# Editing a minibinder against a YdeI/OmpD-associated family protein

The target was a YdeI/OmpD-associated family protein from Hyphomicrobiales. Its binding site consisted of two helical stretches and their adjoining loops. The structures and outcomes here were all computed rather than measured, so read every effect on binding as a prediction.

Target sequence: MATFEVDMSKVLEFTDPGGFYSWLESHHDIEVSVWVKIHKVKSRLPTVTPEQAIEMALCWGWIDGLRKGFDDCSFLQRYSRRRPNSNWSEINARTVRRLIASGHMRPAGLAAVRRGVERGKWPANVPAISLNSLLATA

Starting minibinder, 87 residues: DNEEMREFIKEFIKVLEKILKILEKALSSGSSGLSSSERKMIAALANRIEMMLDALENILKSSEPEKEFKRMMRAFFQFLRFLLANQ

Modelled complex:
């Protein structure tokens, strides 16, 4: 079966969520995707977790995508700009509500939320966020 | 210190929960004393408080609760300024 290959020279690794956040701050609007190598708990290596990384991605209007195994102790997780018409999962929608309240959301992330609500892609069982109340540099 | 800050945050949560109940009661009563504009403002504030309660649960678990609380409060202040400017 044919599989795609990840260009390992373009795979990034972060020991914590702050590193990924800082990378996104510099690259969220000039890159379209990135592969992040994440270490499994059993490796005992410092690593950003998928749970942490998705929160950082959401702040900048990015989302997780394909996951590919790498070895017994690590895997590769793709993060990319959220497409304008993508559906919002309940989990991600509730996460961004919290990130907005905590002040972590950035203008690009708020714009992605705004587009999702305006285009009917927001989950019905999660309260929508008033677009008039989104304050980040709009 | 962090434990003092966490205790303050726990008390703040209790206050926000009480405020939220008051706002929800005002919205659910069908009160003839509220204009459409006032009703929208109260609903926006109640929704924001729900979002903040979720954020505060995570801030309690943070290694830097004071920094995270201050960030949240700055965002809340910006929200309030926006909300009140549209009256």
């Amino acid at each position: 079966m044919a599989t795609f290959e990840v260009d390992m020279s373009k795979v990034l690794e972060f020991t914590d969520p702050g590193g990924f956040y800082s990378w996104l701050e510099s690259h969220h609007d000039i890159e379209v995707s990135v592969w992040v190598k994440i270490h499994k708990v059993k490796s005992r290596l410092p690593t950003v977790t998928p749970e942490q990384a998705i929160e950082m991605a959401l702040c900048w209007g990015w989302i997780d995508g394909l996951r590919k195994g790498f070895d017994d102790c690590s895997f590769l997780q793709r993060y990319s700009r959220r497409r304008p018409n993508s559906n919002w999962s309940e989990i991600n929608a509730r996460t961004v509500r919290r990130l907005i309240a905590s002040g972590h959301m950035r203008p690009a992330g708020l714009a992605a939320v705004r587009r999702g609500v305006e285009r009917g892609k927001w989950p019905a069982n999660v309260p929508a966020i008033s677009l008039n109340s989104l304050l980040a540099t709009a | 210190d962090n434990e003092e800050m966490r205790e303050f945050i726990k008390e703040f949560i209790k206050v926000l929960e009480k405020i939220l109940k008051i706002l929800e009661k005002a919205l659910s009563s069908g009160s003839s004393g509220l204009s459409s504009s006032e009703r929208k403002m109260i609903a926006a504030l109640a929704n924001r408080i729900e979002m903040m309660l979720d954020a505060l649960e995570n801030i309690l678990k943070s290694s830097e609760p004071e920094k995270e609380f201050k960030r949240m409060m700055r965002a809340f202040f910006q929200f309030l300024r926006f909300l009140l400017a549209n009256q």

At the start, the binder's second helix met target Arg97, Arg98, Ile100, Ser102 and Ala128. Its third helix covered target Ser102 through His104 and reached Asn132, Ser133 and Leu135. Each design was made from the best sequence up to that point, called the parent sequence.

## 1. A55E and F82A

Binder Ala55, in helix 2, sat against target Ser102, while Phe82, in helix 3, lay on target Asn132 and Leu135. The variant's predicted affinity was far lower than the parent sequence's. It could not be placed reliably on the target, but a longer, charged side chain plausibly did not fit beside Ser102.

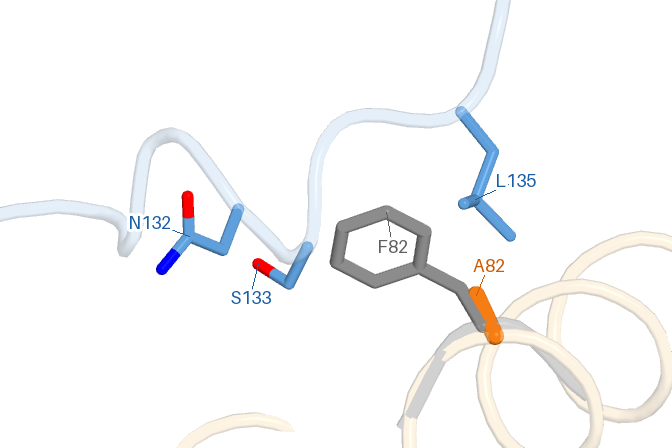
F82A overlaid on the parent's pose, with the old side chain gray, the new one orange, and target Asn132, Ser133 and Leu135 blue. The close-ups each come from a single predicted structure, whose polar contacts are dashed; only those that persist from model to model count as bonds in the text.

## 2. R48Y and Q78R

Binder Arg48, in helix 2, grazed target Ile100, Ala101 and Ser133, and Gln78, in helix 3, just reached target Leu135. Predicted affinity stayed about level, and the parent sequence was kept. Tyr48 rested on target Ser133, while Arg78 leaned on target Ala136 and hydrogen-bonded to its backbone. These added contacts may have been too exposed to water to contribute much.

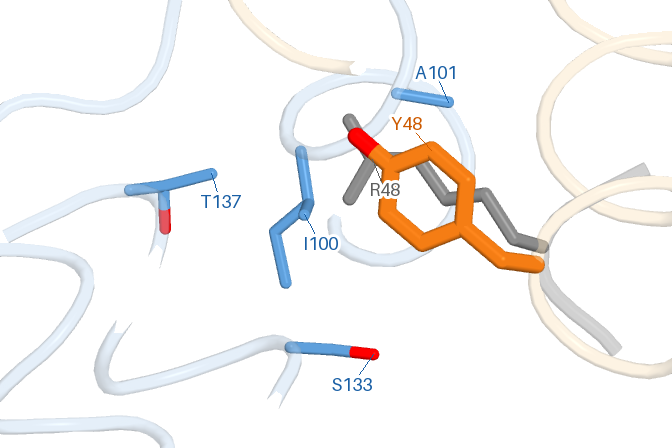
R48Y beside target Ile100, Ala101, Ser133 and Thr137.

## 3. R48I and D54L

In helix 2, binder Arg48 lightly touched target Ile100, Ala101 and Ser133, and Asp54 brushed target Arg98. Making both hydrophobic was predicted to make the binder bind far worse, with no dependable bound arrangement. Losing a negative charge near Arg98 may have hurt, although neither edit was tested alone.

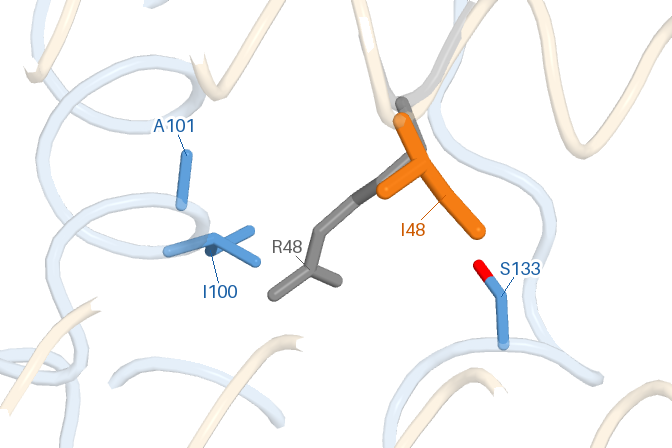
R48I overlaid on the parent's pose, near target Ile100, Ala101 and Ser133.

## 4. E57Q

Binder Glu57, in helix 2, had no consistent contact with the target. With an amide replacing its acid, modelled affinity was higher, and E57Q entered the parent sequence. Gln57 made no lasting contact either, so the contacts did not explain the gain.

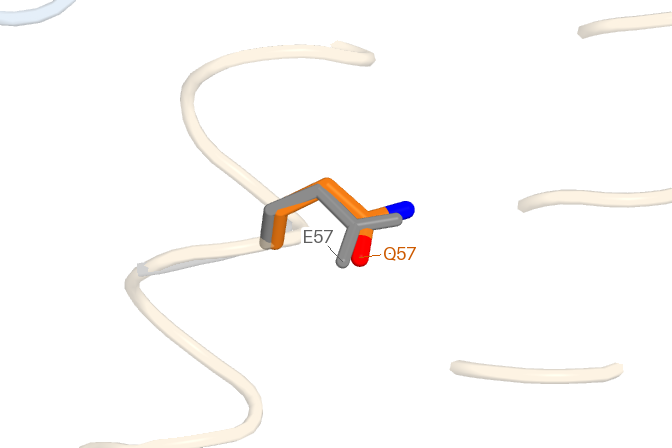
E57Q, with no target residue close enough to be drawn.

## 5. D54E and A75L

Binder Asp54 skimmed target Arg94 and Arg98, while Ala75, in helix 3, just met target Ile100, Ala101 and Gly103. Predicted affinity fell sharply from that of the parent sequence, and no reliable complex emerged. Since D54E preserved the charge, crowding by leucine was a reasonable suspect, though the longer acid could also have contributed.

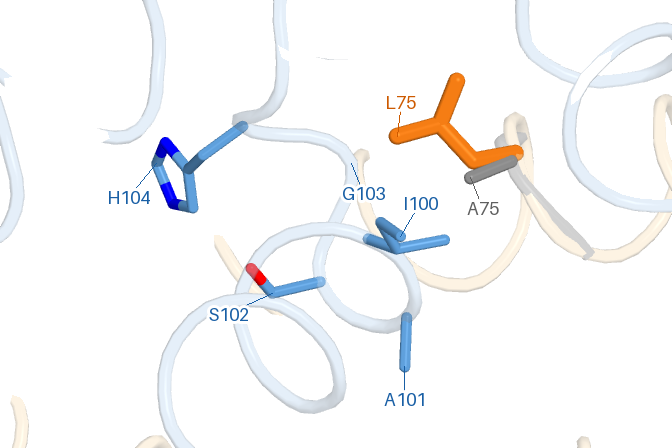
A75L overlaid on the parent's pose, facing target Ile100 through His104.

## 6. A55S and F79Q

Binder Ala55 rested on target Ser102, and Phe79, in helix 3, on target Ser133. With these polar replacements, the binder was expected to bind much more weakly. Its position on the target was uncertain. Either edit could have put a polar group where it gave up water without finding a hydrogen-bond partner.

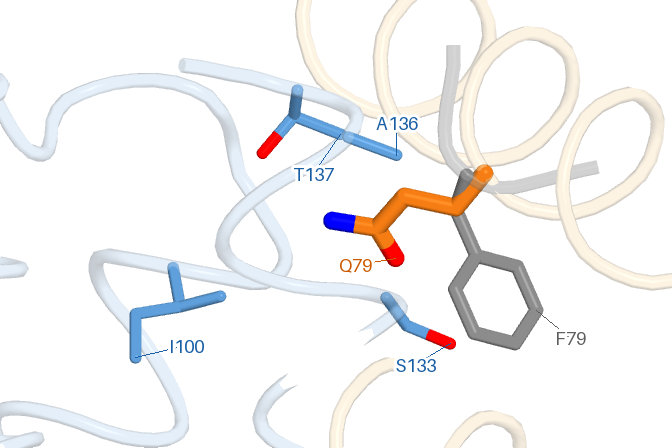
F79Q with target Ile100, Ser133, Ala136 and Thr137.

## 7. M72L and Q78V

In the parent sequence, binder Met72 lay against target Ser102, and their backbones shared a hydrogen bond. Binder Gln78 grazed target Ala136. The variant had far lower computed affinity and no trustworthy placement. Branched leucine may have fitted less well than flexible methionine, and valine, a poor helix former, may have unsettled helix 3.

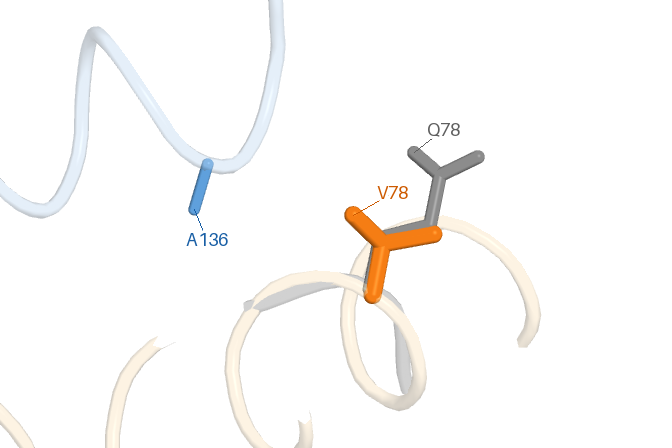
Q78V overlaid on the parent's pose, next to target Ala136.

## 8. E50W

Binder Glu50, in helix 2, made only glancing contact with target Arg97. Predicted affinity was greatly diminished by this edit alone. There was no convincing complex to inspect, but tryptophan may have cost a useful attraction to the arginine, added too much bulk, or both.

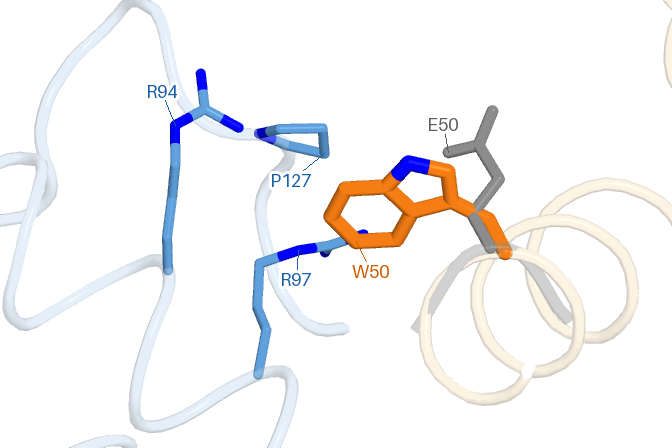
E50W overlaid on the parent's pose, near target Arg94, Arg97 and Pro127.

## 9. N47Y and A75I

Binder Asn47, in helix 2, hydrogen-bonded to target Arg97 and the backbone of Ala128. Binder Ala75 lightly touched target Ile100, Ala101 and Gly103. The pair was predicted to make binding far worse, leaving the bound geometry unresolved. Tyrosine probably could not reproduce asparagine's short-reach hydrogen bonds, and isoleucine, like leucine earlier, may have overfilled position 75.

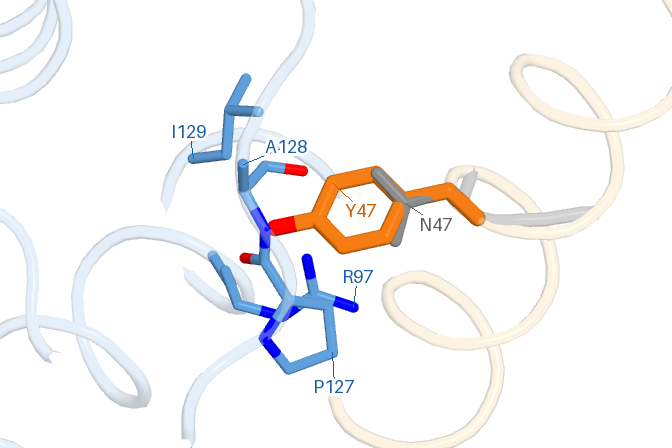
N47Y overlaid on the parent's pose, with target Arg97, Pro127, Ala128 and Ile129.

## 10. M72F

This edit changed only binder Met72, which contacted target Ser102 through both packing and a backbone hydrogen bond. Modelled affinity was far below the parent sequence's, and the binder found no well-defined position. A rigid ring presumably could not adapt to this surface as an unbranched, flexible chain did.

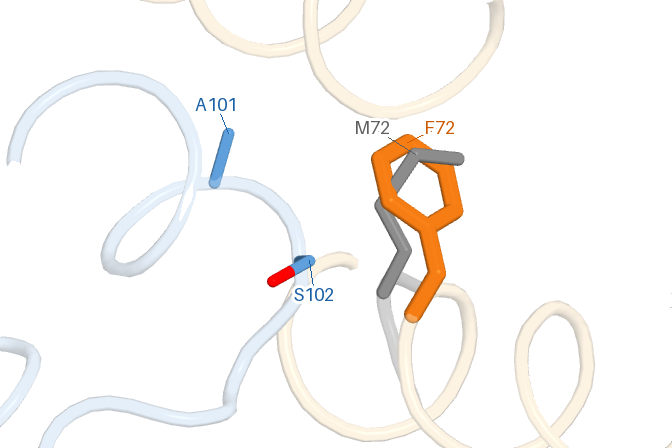
M72F overlaid on the parent's pose, beside target Ala101 and Ser102.

## 11. M52F and A55V

In helix 2, binder Met52 brushed target Ala101 and Ala55 sat against target Ser102. Expected affinity dropped steeply, and the new contacts could not be assigned with confidence. Both edits added bulk, which may have held the helix away from the target.

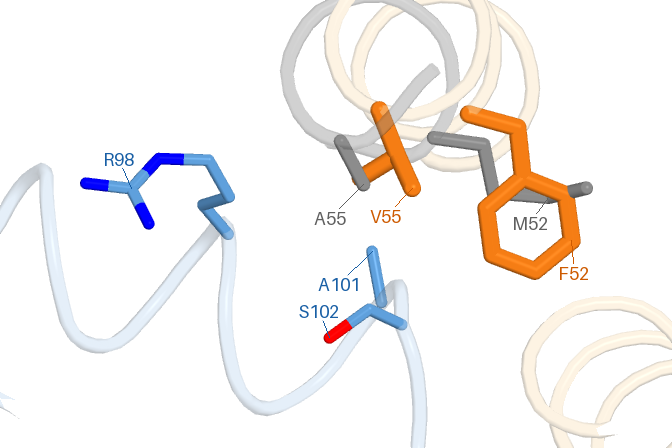
A55V and M52F with target Arg98, Ala101 and Ser102.

## 12. E68W

Binder Glu68, in helix 3, hydrogen-bonded to target His104. Tryptophan there was predicted to make the binder bind far worse. No credible placement resulted, and the simplest inference was that the ring could not replace the carboxylate as histidine's partner.

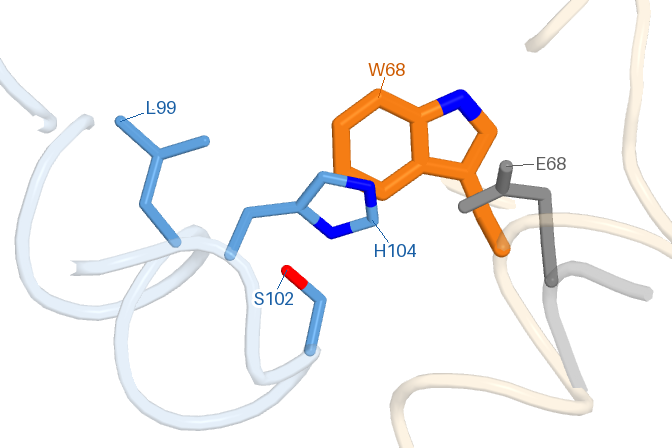
E68W near target Leu99, Ser102 and His104.

## 13. N58F and F82A

Binder Asn58, in helix 2, rested on target Arg98, while Phe82 lay against target Leu135 and Ala136. This variant's predicted affinity was higher, and both edits joined E57Q in the parent sequence.

Phe58 kept the contact with Arg98, whereas Ala82 had no persistent target contact. The backbone hydrogen bond between binder Met72 and target Ser102 also disappeared. An aromatic face can lie along an arginine and attract its positive charge, which might explain the gain, but neither edit was isolated. That F82A was tolerated here pointed to A55E as the likelier problem in design 1.

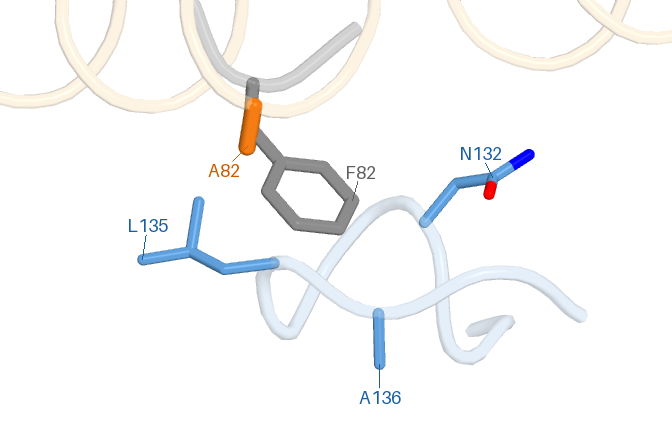
F82A with target Asn132, Leu135 and Ala136.

## 14. R48Q and E68Y

Binder Arg48 still skimmed target Ile100, Ala101 and Ser133, and Glu68 still hydrogen-bonded to target His104. Computed affinity was much reduced relative to the parent sequence, with no reliable binding mode. This resembled E68W and suggested that losing the acid mattered, although R48Q could have shared the blame.

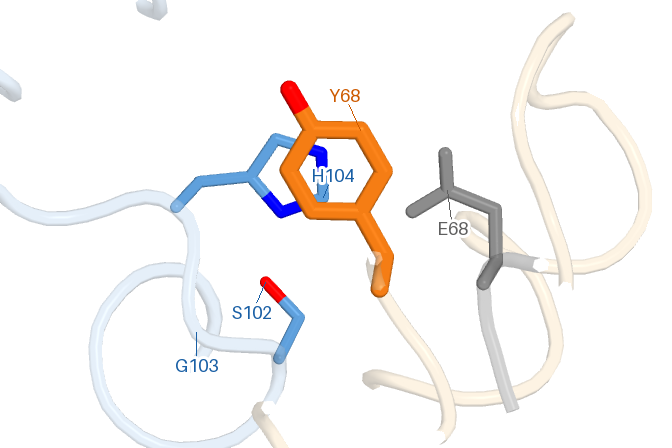
E68Y beside target Ser102, Gly103 and His104.

## 15. I42V and N47D

In helix 2, binder Ile42 had no regular target contact, while Asn47 hydrogen-bonded to target Arg97 and the Ala128 backbone. Together the edits were predicted to make the binder bind better, and both were carried forward.

Val42 likewise made no consistent contact. Asp47 formed a salt bridge with target Arg97 and nestled against target Ser130, hydrogen-bonding to its side chain and backbone. The binder also shifted, bringing its Ala44 onto target Ser130, Met51 onto target Leu131 and Asp54 onto target Arg98. Aspartate offered asparagine's reach with a charge complementary to arginine, a likely source of the gain, though a contribution from I42V could not be excluded.

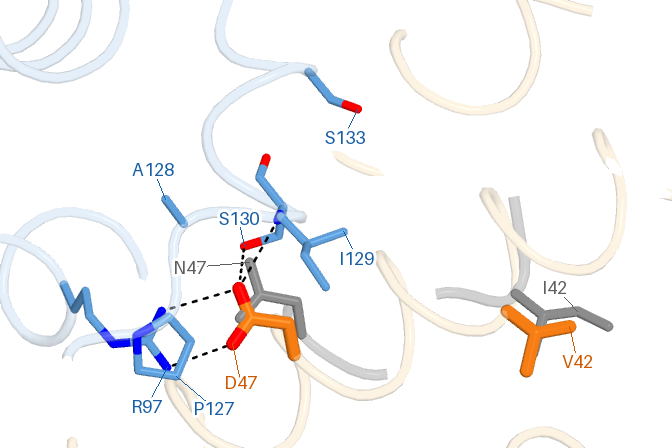
N47D and I42V with target Arg97, Pro127 through Ser130, and Ser133.

## 16. A44G and A55D

Binder Ala44, in helix 2, now sat on target Ser130, and Ala55 remained against target Ser102. Predicted affinity was far lower than the parent sequence's, and no dependable complex was found. Glycine removed a contacting methyl group and may have loosened the helix, while aspartate may have been another oversized occupant of position 55.

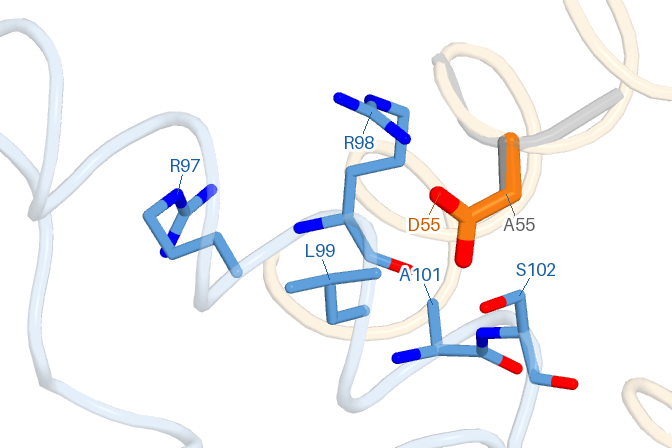
A55D overlaid on the parent's pose, near target Arg97, Arg98, Ala101 and Ser102.

## The resulting binder and what this target wants

The best sequence was design 15, carrying I42V, N47D, E57Q, N58F and F82A. It was predicted to bind far better than the starting minibinder, and its interface was modelled with confidence.

Final sequence: DNEEMREFIKEFIKVLEKILKILEKALSSGSSGLSSSERKMVAALADRIEMMLDALQFILKSSEPEKEFKRMMRAFFQFLRALLANQ

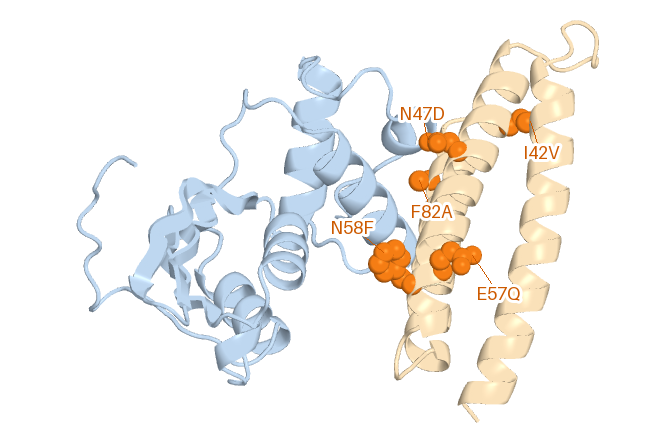
The whole final complex, with the target pale blue, the binder pale orange and the side chains that differ from the start as orange spheres.

Along binder helix 2, the predictions favored partners for the target's arginines. A short acid at position 47 linked target Arg97 and Ser130, while an acid at 54 and an aromatic ring at 58 met target Arg98. Between them, the flexible, hydrophobic binder Met51 covered target Arg97, Ile100, Ala101 and Leu131, although it was never varied. Small alanines at binder positions 44 and 55 fitted against target Ser130 and Ser102, respectively.

Along helix 3, they favored keeping Glu68 as a hydrogen-bond partner for target His104 and a pliable Met72 against target Ser102. Binder Arg71, also never varied, lay across target Ser102 through His104, and Phe79 ended up on target Ser130. The ring at binder position 82 was dispensable, at least alongside N58F, and glutamine was preferred to glutamate at 57 for reasons the contacts did not reveal.

The clearest things to avoid were bulky aromatics at binder positions 50, 68 and 72, each of which sharply lowered predicted affinity by itself. Every design that enlarged Ala55 or Ala75 also fared far worse, though always with a second edit present. Overall, the predictions favored small or flexible side chains near target Ala101 and Ser102, with acids placed to meet target Arg97 and His104.